# Reading a minibinder's interface with the Uup C-terminal domain

A tryptophan presents its broad indole ring amid the helices of our target site, on a bacterial ABC transporter Uup C-terminal domain-containing protein. Facing it is a 64-residue minibinder, which a script alters mutant by mutant, always working from the best design so far, the current lead. All structures and binding changes here are computed predictions, not measurements.

Target sequence: MSVQNEMRRVKKTNLEHSARRLRMEIESLAQTISINLDCGLKNPEELPVNEVDSQWDELKSKWADLNVTLAEIKRLEAELT

Starting binder: MSARELVAKAFRMFQRVIRDPESYDPEEFEELVREVERYAAEEPLPLAVRVLRRHVEMIEELVQ

Modelled complex:
Amino acid sequence: MSVQNEMRRVKKTNLEHSARRLRMEIESLAQTISINLDCGLKNPEELPVNEVDSQWDELKSKWADLNVTLAEIKRLEAELT
Amino acid sequence: MSARELVAKAFRMFQRVIRDPESYDPEEFEELVREVERYAAEEPLPLAVRVLRRHVEMIEELVQ
């Protein structure tokens, strides 16, 4: 058992934990955005444009982080096989 | 298709891409885009057009 492979397994496990958290946060943001847009359909005065824009910016940032995290997990998986 | 039904379709596609990006079907998305533009051309509710186009933009940015 190589020390390098043990370090890769620990890193992969940490990245998998981060990816799971990011998915949960992204799903929550996406649901909130859709709810806010639906509320705006019923009451145009109450369309929270600034909140939706802020939530979308945050979602895009987390989406990018998730994709980087998943790619690194894939790279580590290939190195461990 | 009514405005409400089309908005619900756009909501469902956005949520599906978020939850399962591998389920993204470009042909299904292009059909949604055509439906949104058809709705926008034919006596639309202006706010519904904004909501529909916002969802199209969000889906497009996620799948790039």
């Amino acid at each position: 058992m190589s020390v390098q492979n043990e370090m890769r397994r620990v890193k992969k496990t940490n990245l998998e934990h981060s990816a799971r958290r990011l998915r949960m946060e992204i799903e929550s943001l996406a649901q909130t955005i859709s709810i806010n847009l639906d509320c705006g359909l019923k009451n145009p005065e109450e369309l929270p444009v600034n909140e939706v824009d802020s939530q979308w910016d945050e979602l895009k940032s987390k989406w990018a982080d998730l994709n980087v995290t998943l790619a690194e997990i894939k790279r580590l998986e290939a190195e461990l096989t | 298709m009514s405005a409400r039904e089309l908005v619900a379709k756009a909501f469902r596609m956005f949520q599906r891409v978020i939850r399962d990006p591998e389920s993204y079907d470009p042909e299904e998305f292009e059909e949604l885009v055509r439906e949104v533009e058809r709705y926008a051309a034919e006596e639309p509710l202006p706010l519904a057009v904004r909501v529909l186009r916002r969802h199209v933009e969000m889906i497009e940015e996620l799948v790039q």

That tryptophan is the target's Trp56, and binder helices 1 and 3 both reach it. On helix 1, Val7, Phe11, Phe14 and Ile18 lie along a target surface running from Leu41 past Ala30 to Trp63. On helix 3, Met58 and Leu62 rest against Trp56, while Arg54 and Glu61 form salt bridges with the target's Asp53 and Lys60. Every swap below is in the binder.

## 1. Ile18 to Lys

The Ile18 to Lys variant gives a large loss in predicted affinity. Isoleucine nestles among the target's Ile26, Glu27, Ala30 and Trp63, whereas the lysine mutant cannot be placed reliably. Burying a charge in this mostly greasy patch probably costs too much, even with a glutamate nearby.

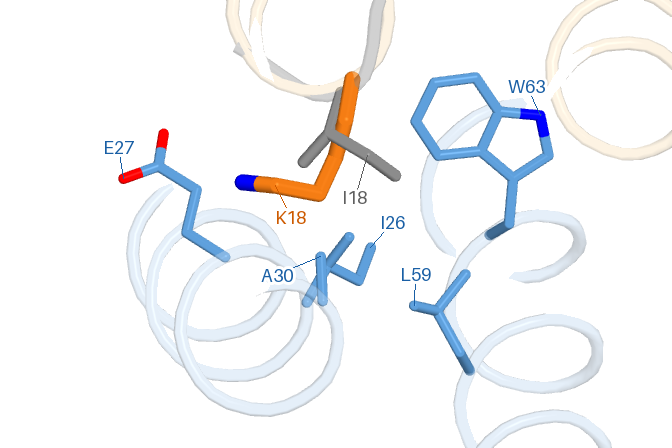
Ile18 to Lys, overlaid on the earlier pose, with the old side chain gray, the new one orange, and target Ile26, Glu27, Ala30, Leu59 and Trp63 blue. These views use one predicted model apiece and draw its polar contacts as dashes; the text follows the consensus of the predictions, so the two can differ.

## 2. Pro21 to Val, Leu45 to Ser, His55 to Tyr

This form of the binder is predicted to grip the target more tightly. Tyr55 keeps histidine's contact with target Leu37 and adds a hydrogen bond to target Ser34. Val21 touches target Trp63 as proline did, and position 45 has no lasting contact either way. A close approach of like charges, binder Arg4 and target Lys42, also eases. No single swap can take the credit, and all three enter the current lead.

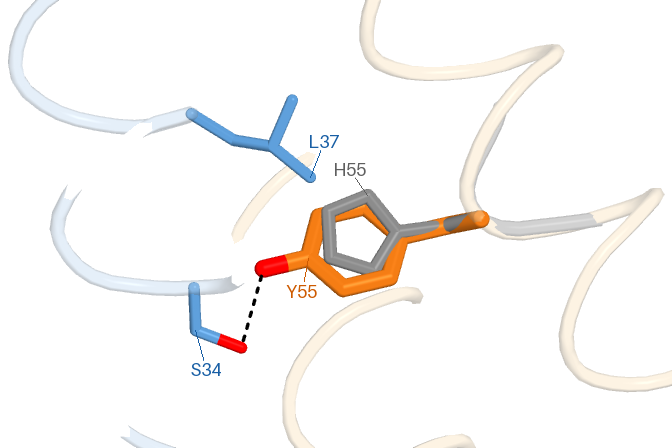
His55 to Tyr beside target Ser34 and Leu37.

## 3. Arg4 to Leu

Here's my read on Arg4 to Leu: probably a large loss in modelled affinity. Arginine only grazes target Lys42, yet the mutant has no convincing docked arrangement. So faint a contact does not explain the result.

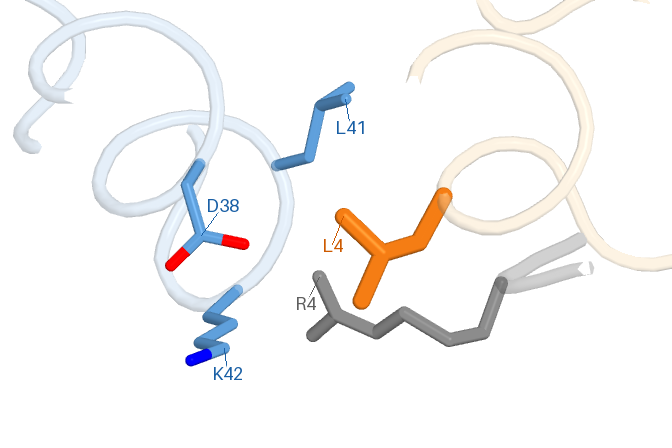
Arg4 to Leu near target Asp38, Leu41 and Lys42.

## 4. Arg4 to Trp, Arg54 to Asn

This pair brings a steep drop in predicted affinity, and the binder's position becomes uncertain. Short, neutral asparagine cannot reproduce Arg54's salt bridge to target Asp53. That is a plausible cost, but replacing Arg4 may be damaging enough by itself.

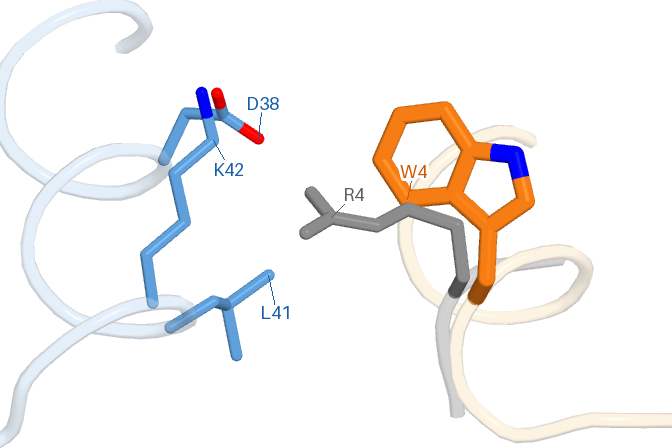
Arg4 to Trp, overlaid on the earlier pose, near target Asp38, Leu41 and Lys42.

## 5. Phe14 to Tyr

The Tyr14 form is expected to hold the target far less tightly. Phenylalanine lies against target Ala30 and Trp56, and with tyrosine no dependable complex emerges. The only addition is a hydroxyl, which suggests that the ring's tip has little spare room or no hydrogen-bond partner.

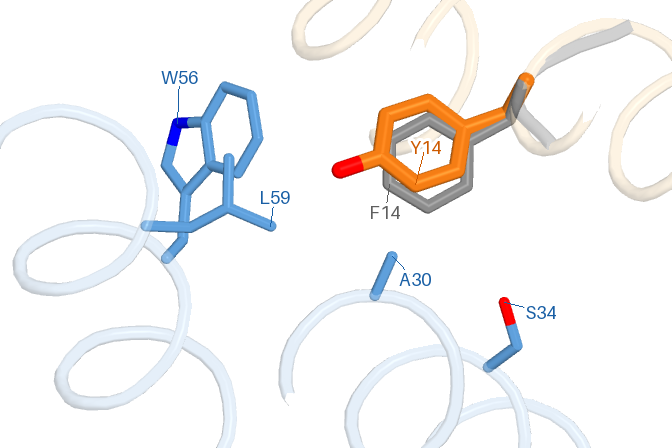
Phe14 to Tyr, overlaid on the earlier pose, among target Ala30, Ser34, Trp56 and Leu59.

## 6. Met58 to Lys

My read on Met58 to Lys is a probable large loss in computed affinity. Methionine covers target Ile33 and Trp56, while the mutant finds no clear seat. Lysine is similarly long and flexible, so the likely trouble is its charge, which must give up water to lie on this nonpolar surface.

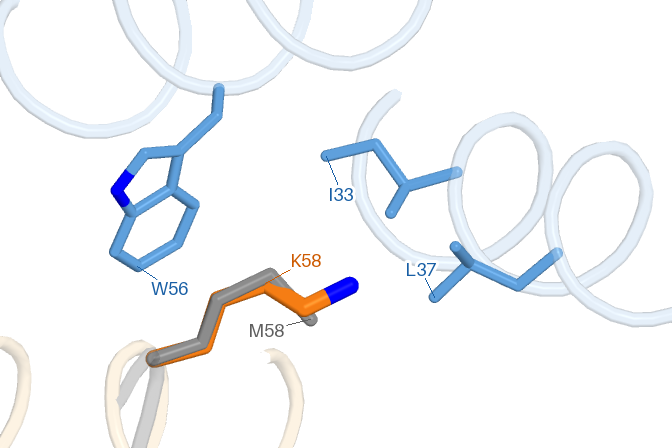
Met58 to Lys, overlaid on the earlier pose, with target Ile33, Leu37 and Trp56.

## 7. Leu62 to Met

Leu62 to Met leads to a large predicted affinity loss. Methionine still touches target Trp56 and Trp63, but the backbone hydrogen bond to Trp63 disappears, and binder Ile18 loses target Ile26 and Leu59. Leucine's branched shape may help seat this whole end of the binder, so that even a conservative swap is felt on another helix.

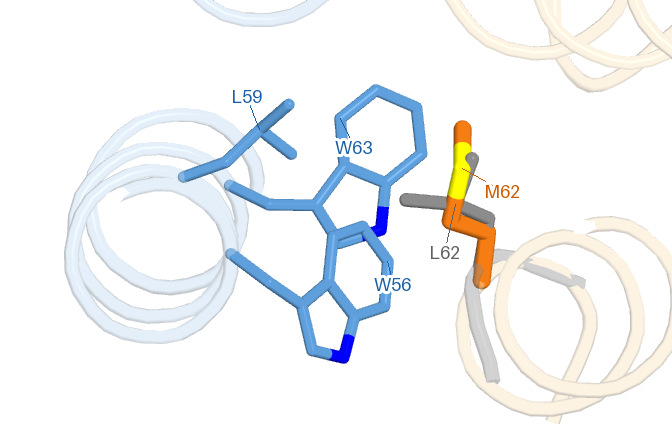
Leu62 to Met beside target Trp56, Leu59 and Trp63.

## 8. Arg54 to Leu, Leu62 to Tyr

With these swaps, the binder's modelled grip is much weaker, and no trustworthy placement remains. Leu54 has no charge to offer target Asp53, and tyrosine may be too bulky for Leu62's spot beside the target's tryptophans. Either change could be responsible.

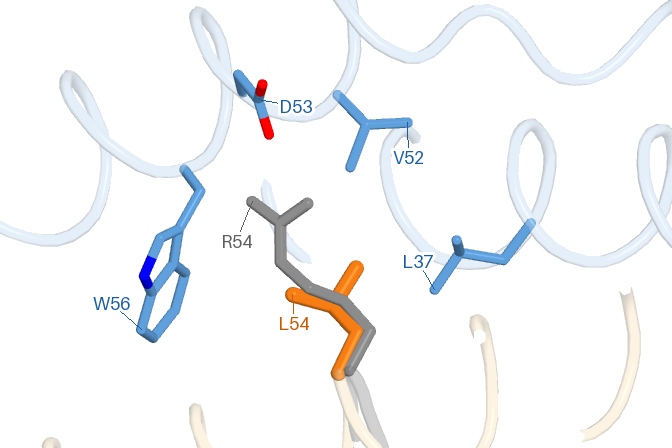
Arg54 to Leu, overlaid on the earlier pose, with target Leu37, Val52, Asp53 and Trp56.

## 9. Tyr55 to Phe

Here's my read on Tyr55 to Phe: probably no real difference in predicted affinity. The hydrogen bond to target Ser34 goes, but the ring touches both Ser34 and Leu37, and binder Leu47 picks up target Leu41. The hydroxyl therefore looks dispensable, a caution against crediting mutant 2's gain to its new hydrogen bond. The current lead keeps tyrosine.

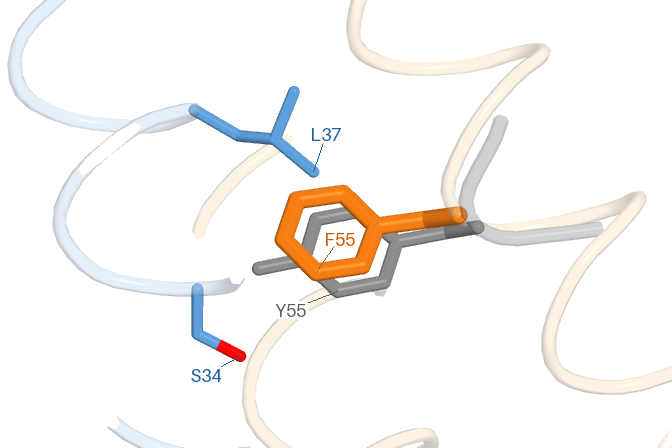
Tyr55 to Phe beside target Ser34 and Leu37.

## 10. Arg4 to Glu, Leu62 to His

This variant shows a sharp fall in predicted affinity and cannot be docked with any certainty. Glutamate might seem a natural partner for target Lys42, but no overall benefit appears. Histidine puts a polar ring where leucine meets target Trp56 and Trp63. Both binder positions are sensitive on their own, so the blame cannot be divided.

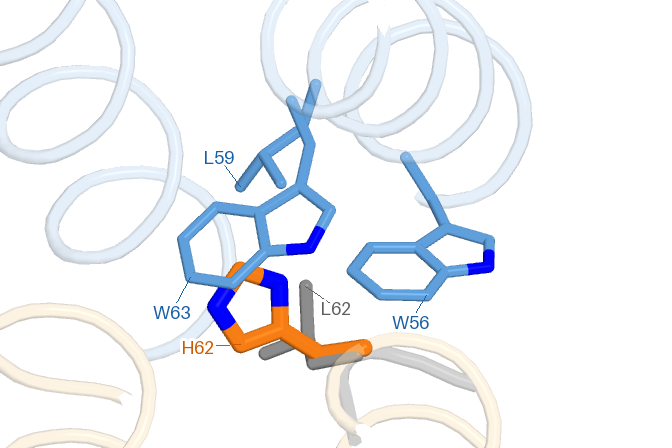
Leu62 to His, overlaid on the earlier pose, with target Trp56, Leu59 and Trp63.

## 11. Ala8 to Gly

The Gly8 form is predicted to grip more tightly, and it becomes the current lead. Neither residue makes a consistent target contact, and the only contact change is that binder Leu47 parts from the target's own Leu47. This leaves the gain unexplained, especially as glycine usually destabilizes helices.

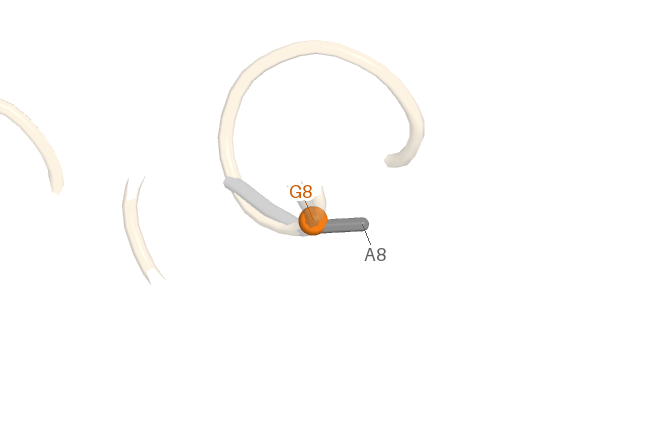
Ala8 to Gly, with no target residue near enough to draw.

## 12. Val7 to Ala, Leu47 to Phe

I read this pair as a probable loss in computed affinity. Valine rests on target Leu41, which the shorter alanine hardly reaches, while Phe47 meets target Pro44 as leucine did. Farther away, binder Gln15 trades its hydrogen bonds to the target's Ala30 backbone and Ser34 for a bond to Glu27, and binder Ile18 loses contact with that glutamate. Helix 1 may have shifted, though either swap could cause that.

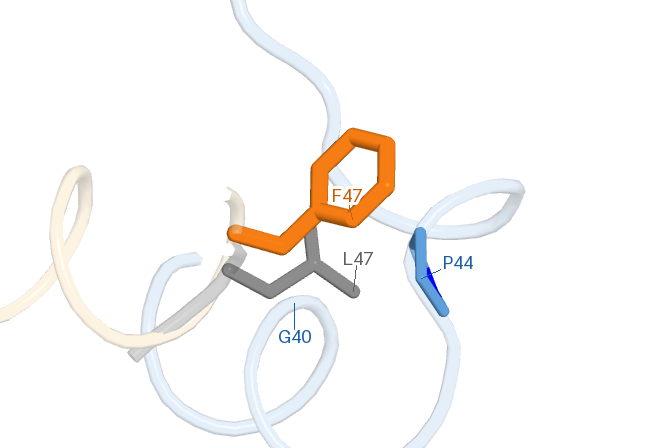
Leu47 to Phe near target Gly40 and Pro44.

## 13. Arg4 to Leu

Arg4 to Leu, now alongside Gly8, gives a large predicted affinity loss. Neither side chain holds a target contact here, so the interface again offers no explanation. Perhaps arginine supports the binder's own fold or keeps an exposed surface polar.

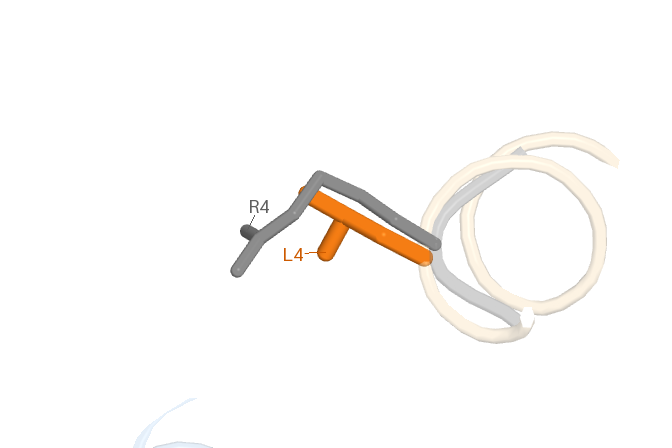
Arg4 to Leu, with no target residue within drawing range.

## 14. Gln15 to Leu, Arg19 to Glu, Leu62 to Val

This triple mutant is expected to grip far less tightly, and its binding geometry is unresolved. Leucine cannot make Gln15's side-chain hydrogen bonds to the target's Ala30 backbone and Ser34. Glu19 brings a negative charge where arginine leans on the target's acidic Glu27, and Val62 has less reach toward the tryptophans. Each is a plausible cost, but none is isolated.

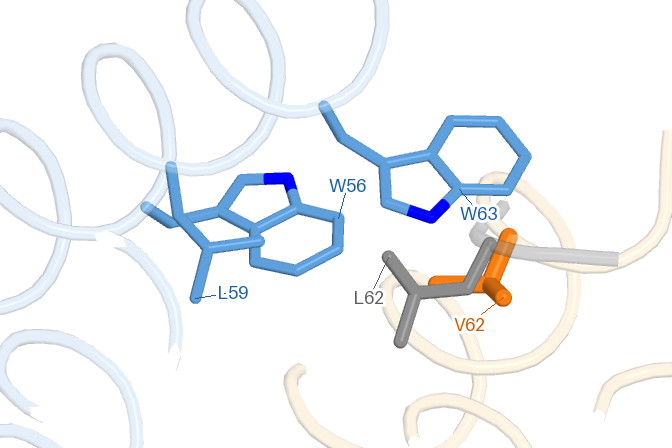
Leu62 to Val beside target Trp56, Leu59 and Trp63.

## 15. Pro46 to Ser, Leu47 to Met

Here's my read on this pair: probably a gain in predicted affinity. Met47 keeps the contact with target Pro44 and also reaches target Leu47, as might suit a flexible, nonpolar chain lying against a loop. Ser46 has no persistent target contact, like the proline before it, but may relax the turn into helix 3. Their shares are unknown, and both join the current lead.

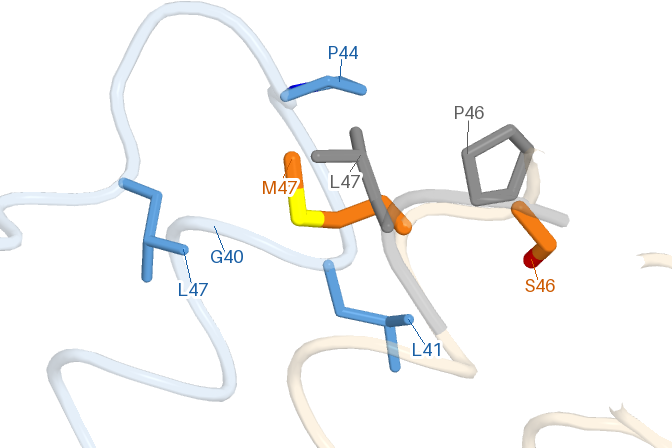
Leu47 to Met and Pro46 to Ser near target Gly40, Leu41, Pro44 and Leu47.

## 16. Gln15 to Trp, Met58 to Glu

These swaps produce a heavy loss in predicted affinity, with no well-defined complex. Bulky tryptophan is unlikely to preserve glutamine's hydrogen bonds to target Ala30 and Ser34. Glutamate puts a charge where methionine meets target Ile33 and Trp56. Together with the lysine result, this suggests that position 58 dislikes either charge, although Trp15 clouds the comparison.

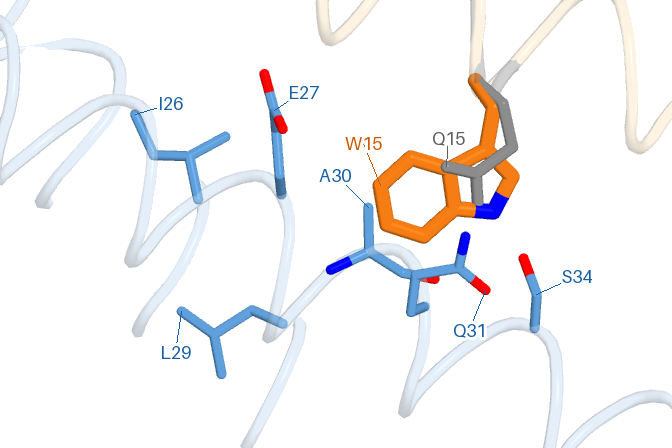
Gln15 to Trp, overlaid on the earlier pose, near target Glu27, Ala30, Gln31 and Ser34.

## 17. Val21 to Pro, Val51 to Tyr

This form is modelled to grip much less tightly, and it has no reliable docking position. Pro21 restores the starting residue, which touched target Trp63 just as valine does. Val51 only skims target Leu37, but a much larger tyrosine could wedge the helices apart. Crowding is my guess, though neither swap is tested alone.

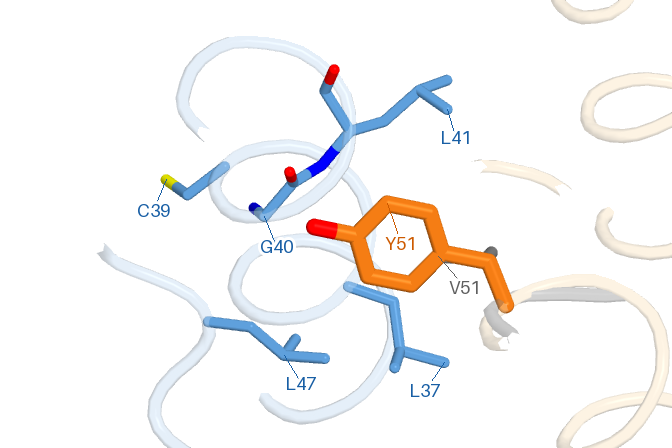
Val51 to Tyr, overlaid on the earlier pose, near target Leu37, Gly40, Leu41 and Leu47.

## 18. Phe14 to Tyr

My read on Phe14 to Tyr in the updated lead: probably a large loss in predicted affinity. Phenylalanine's fit against target Ala30 and Trp56 again gives way to an uncertain placement. Seeing this in two backgrounds strengthens the inference that the spot cannot accommodate a hydroxyl.

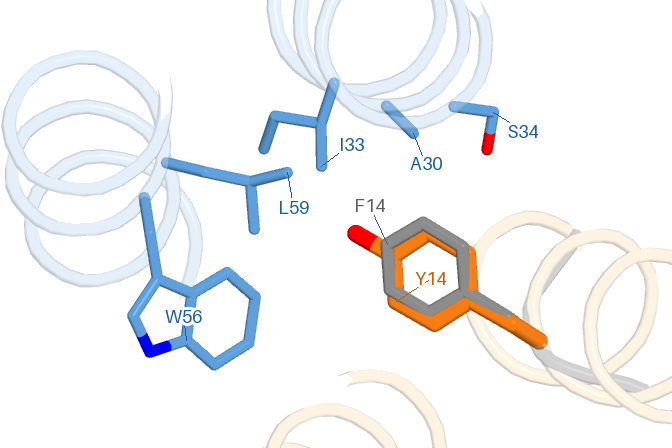
Phe14 to Tyr, overlaid on the earlier pose, among target Ala30, Ile33, Ser34, Trp56 and Leu59.

## The final design and what the target wants

The best design overall is mutant 15, predicted to bind far better than the start through a confidently modelled interface. It carries Ala8 to Gly, Pro21 to Val, Leu45 to Ser, Pro46 to Ser, Leu47 to Met and His55 to Tyr.

Final binder: MSARELVGKAFRMFQRVIRDVESYDPEEFEELVREVERYAAEEPSSMAVRVLRRYVEMIEELVQ

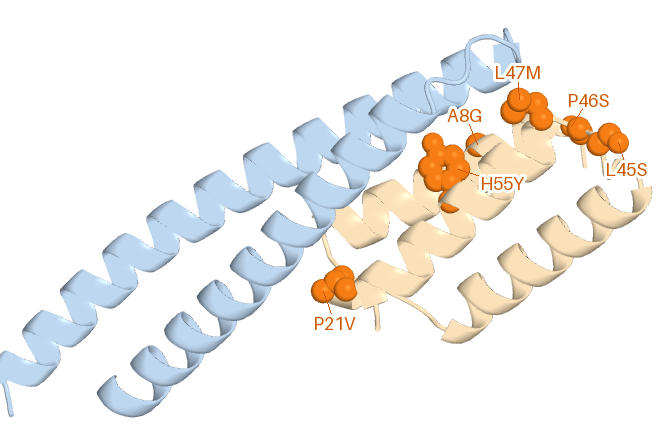
The whole final complex, with the target pale blue, the binder pale orange and the side chains that differ from the start as orange spheres.

The predictions favor a closely fitted nonpolar core around the target's Trp56, Trp63 and Ala30. The binder supplies it with a plain aromatic ring at Phe14, branched chains at Ile18 and Leu62, and an uncharged, flexible Met58. Toward target Leu37, tyrosine and phenylalanine serve about equally at binder position 55. Binder Val7 and Met47 extend the nonpolar contact to target Leu41 and the neighboring loop.

Around this core, the favored designs keep binder Gln15 hydrogen-bonded to target Ala30 and Ser34, and binder Arg54 and Glu61 paired with target Asp53 and Lys60, though none of these is tested alone. The predictions also prefer the binder's Arg4 and Gly8, for reasons the contacts do not reveal.

On the same computed evidence, avoid a charge at binder position 18 or 58, a hydroxyl on the ring at 14, and even a conservative replacement of Leu62. More tentatively, avoid extra bulk at 15 or 51 and a smaller side chain at 7.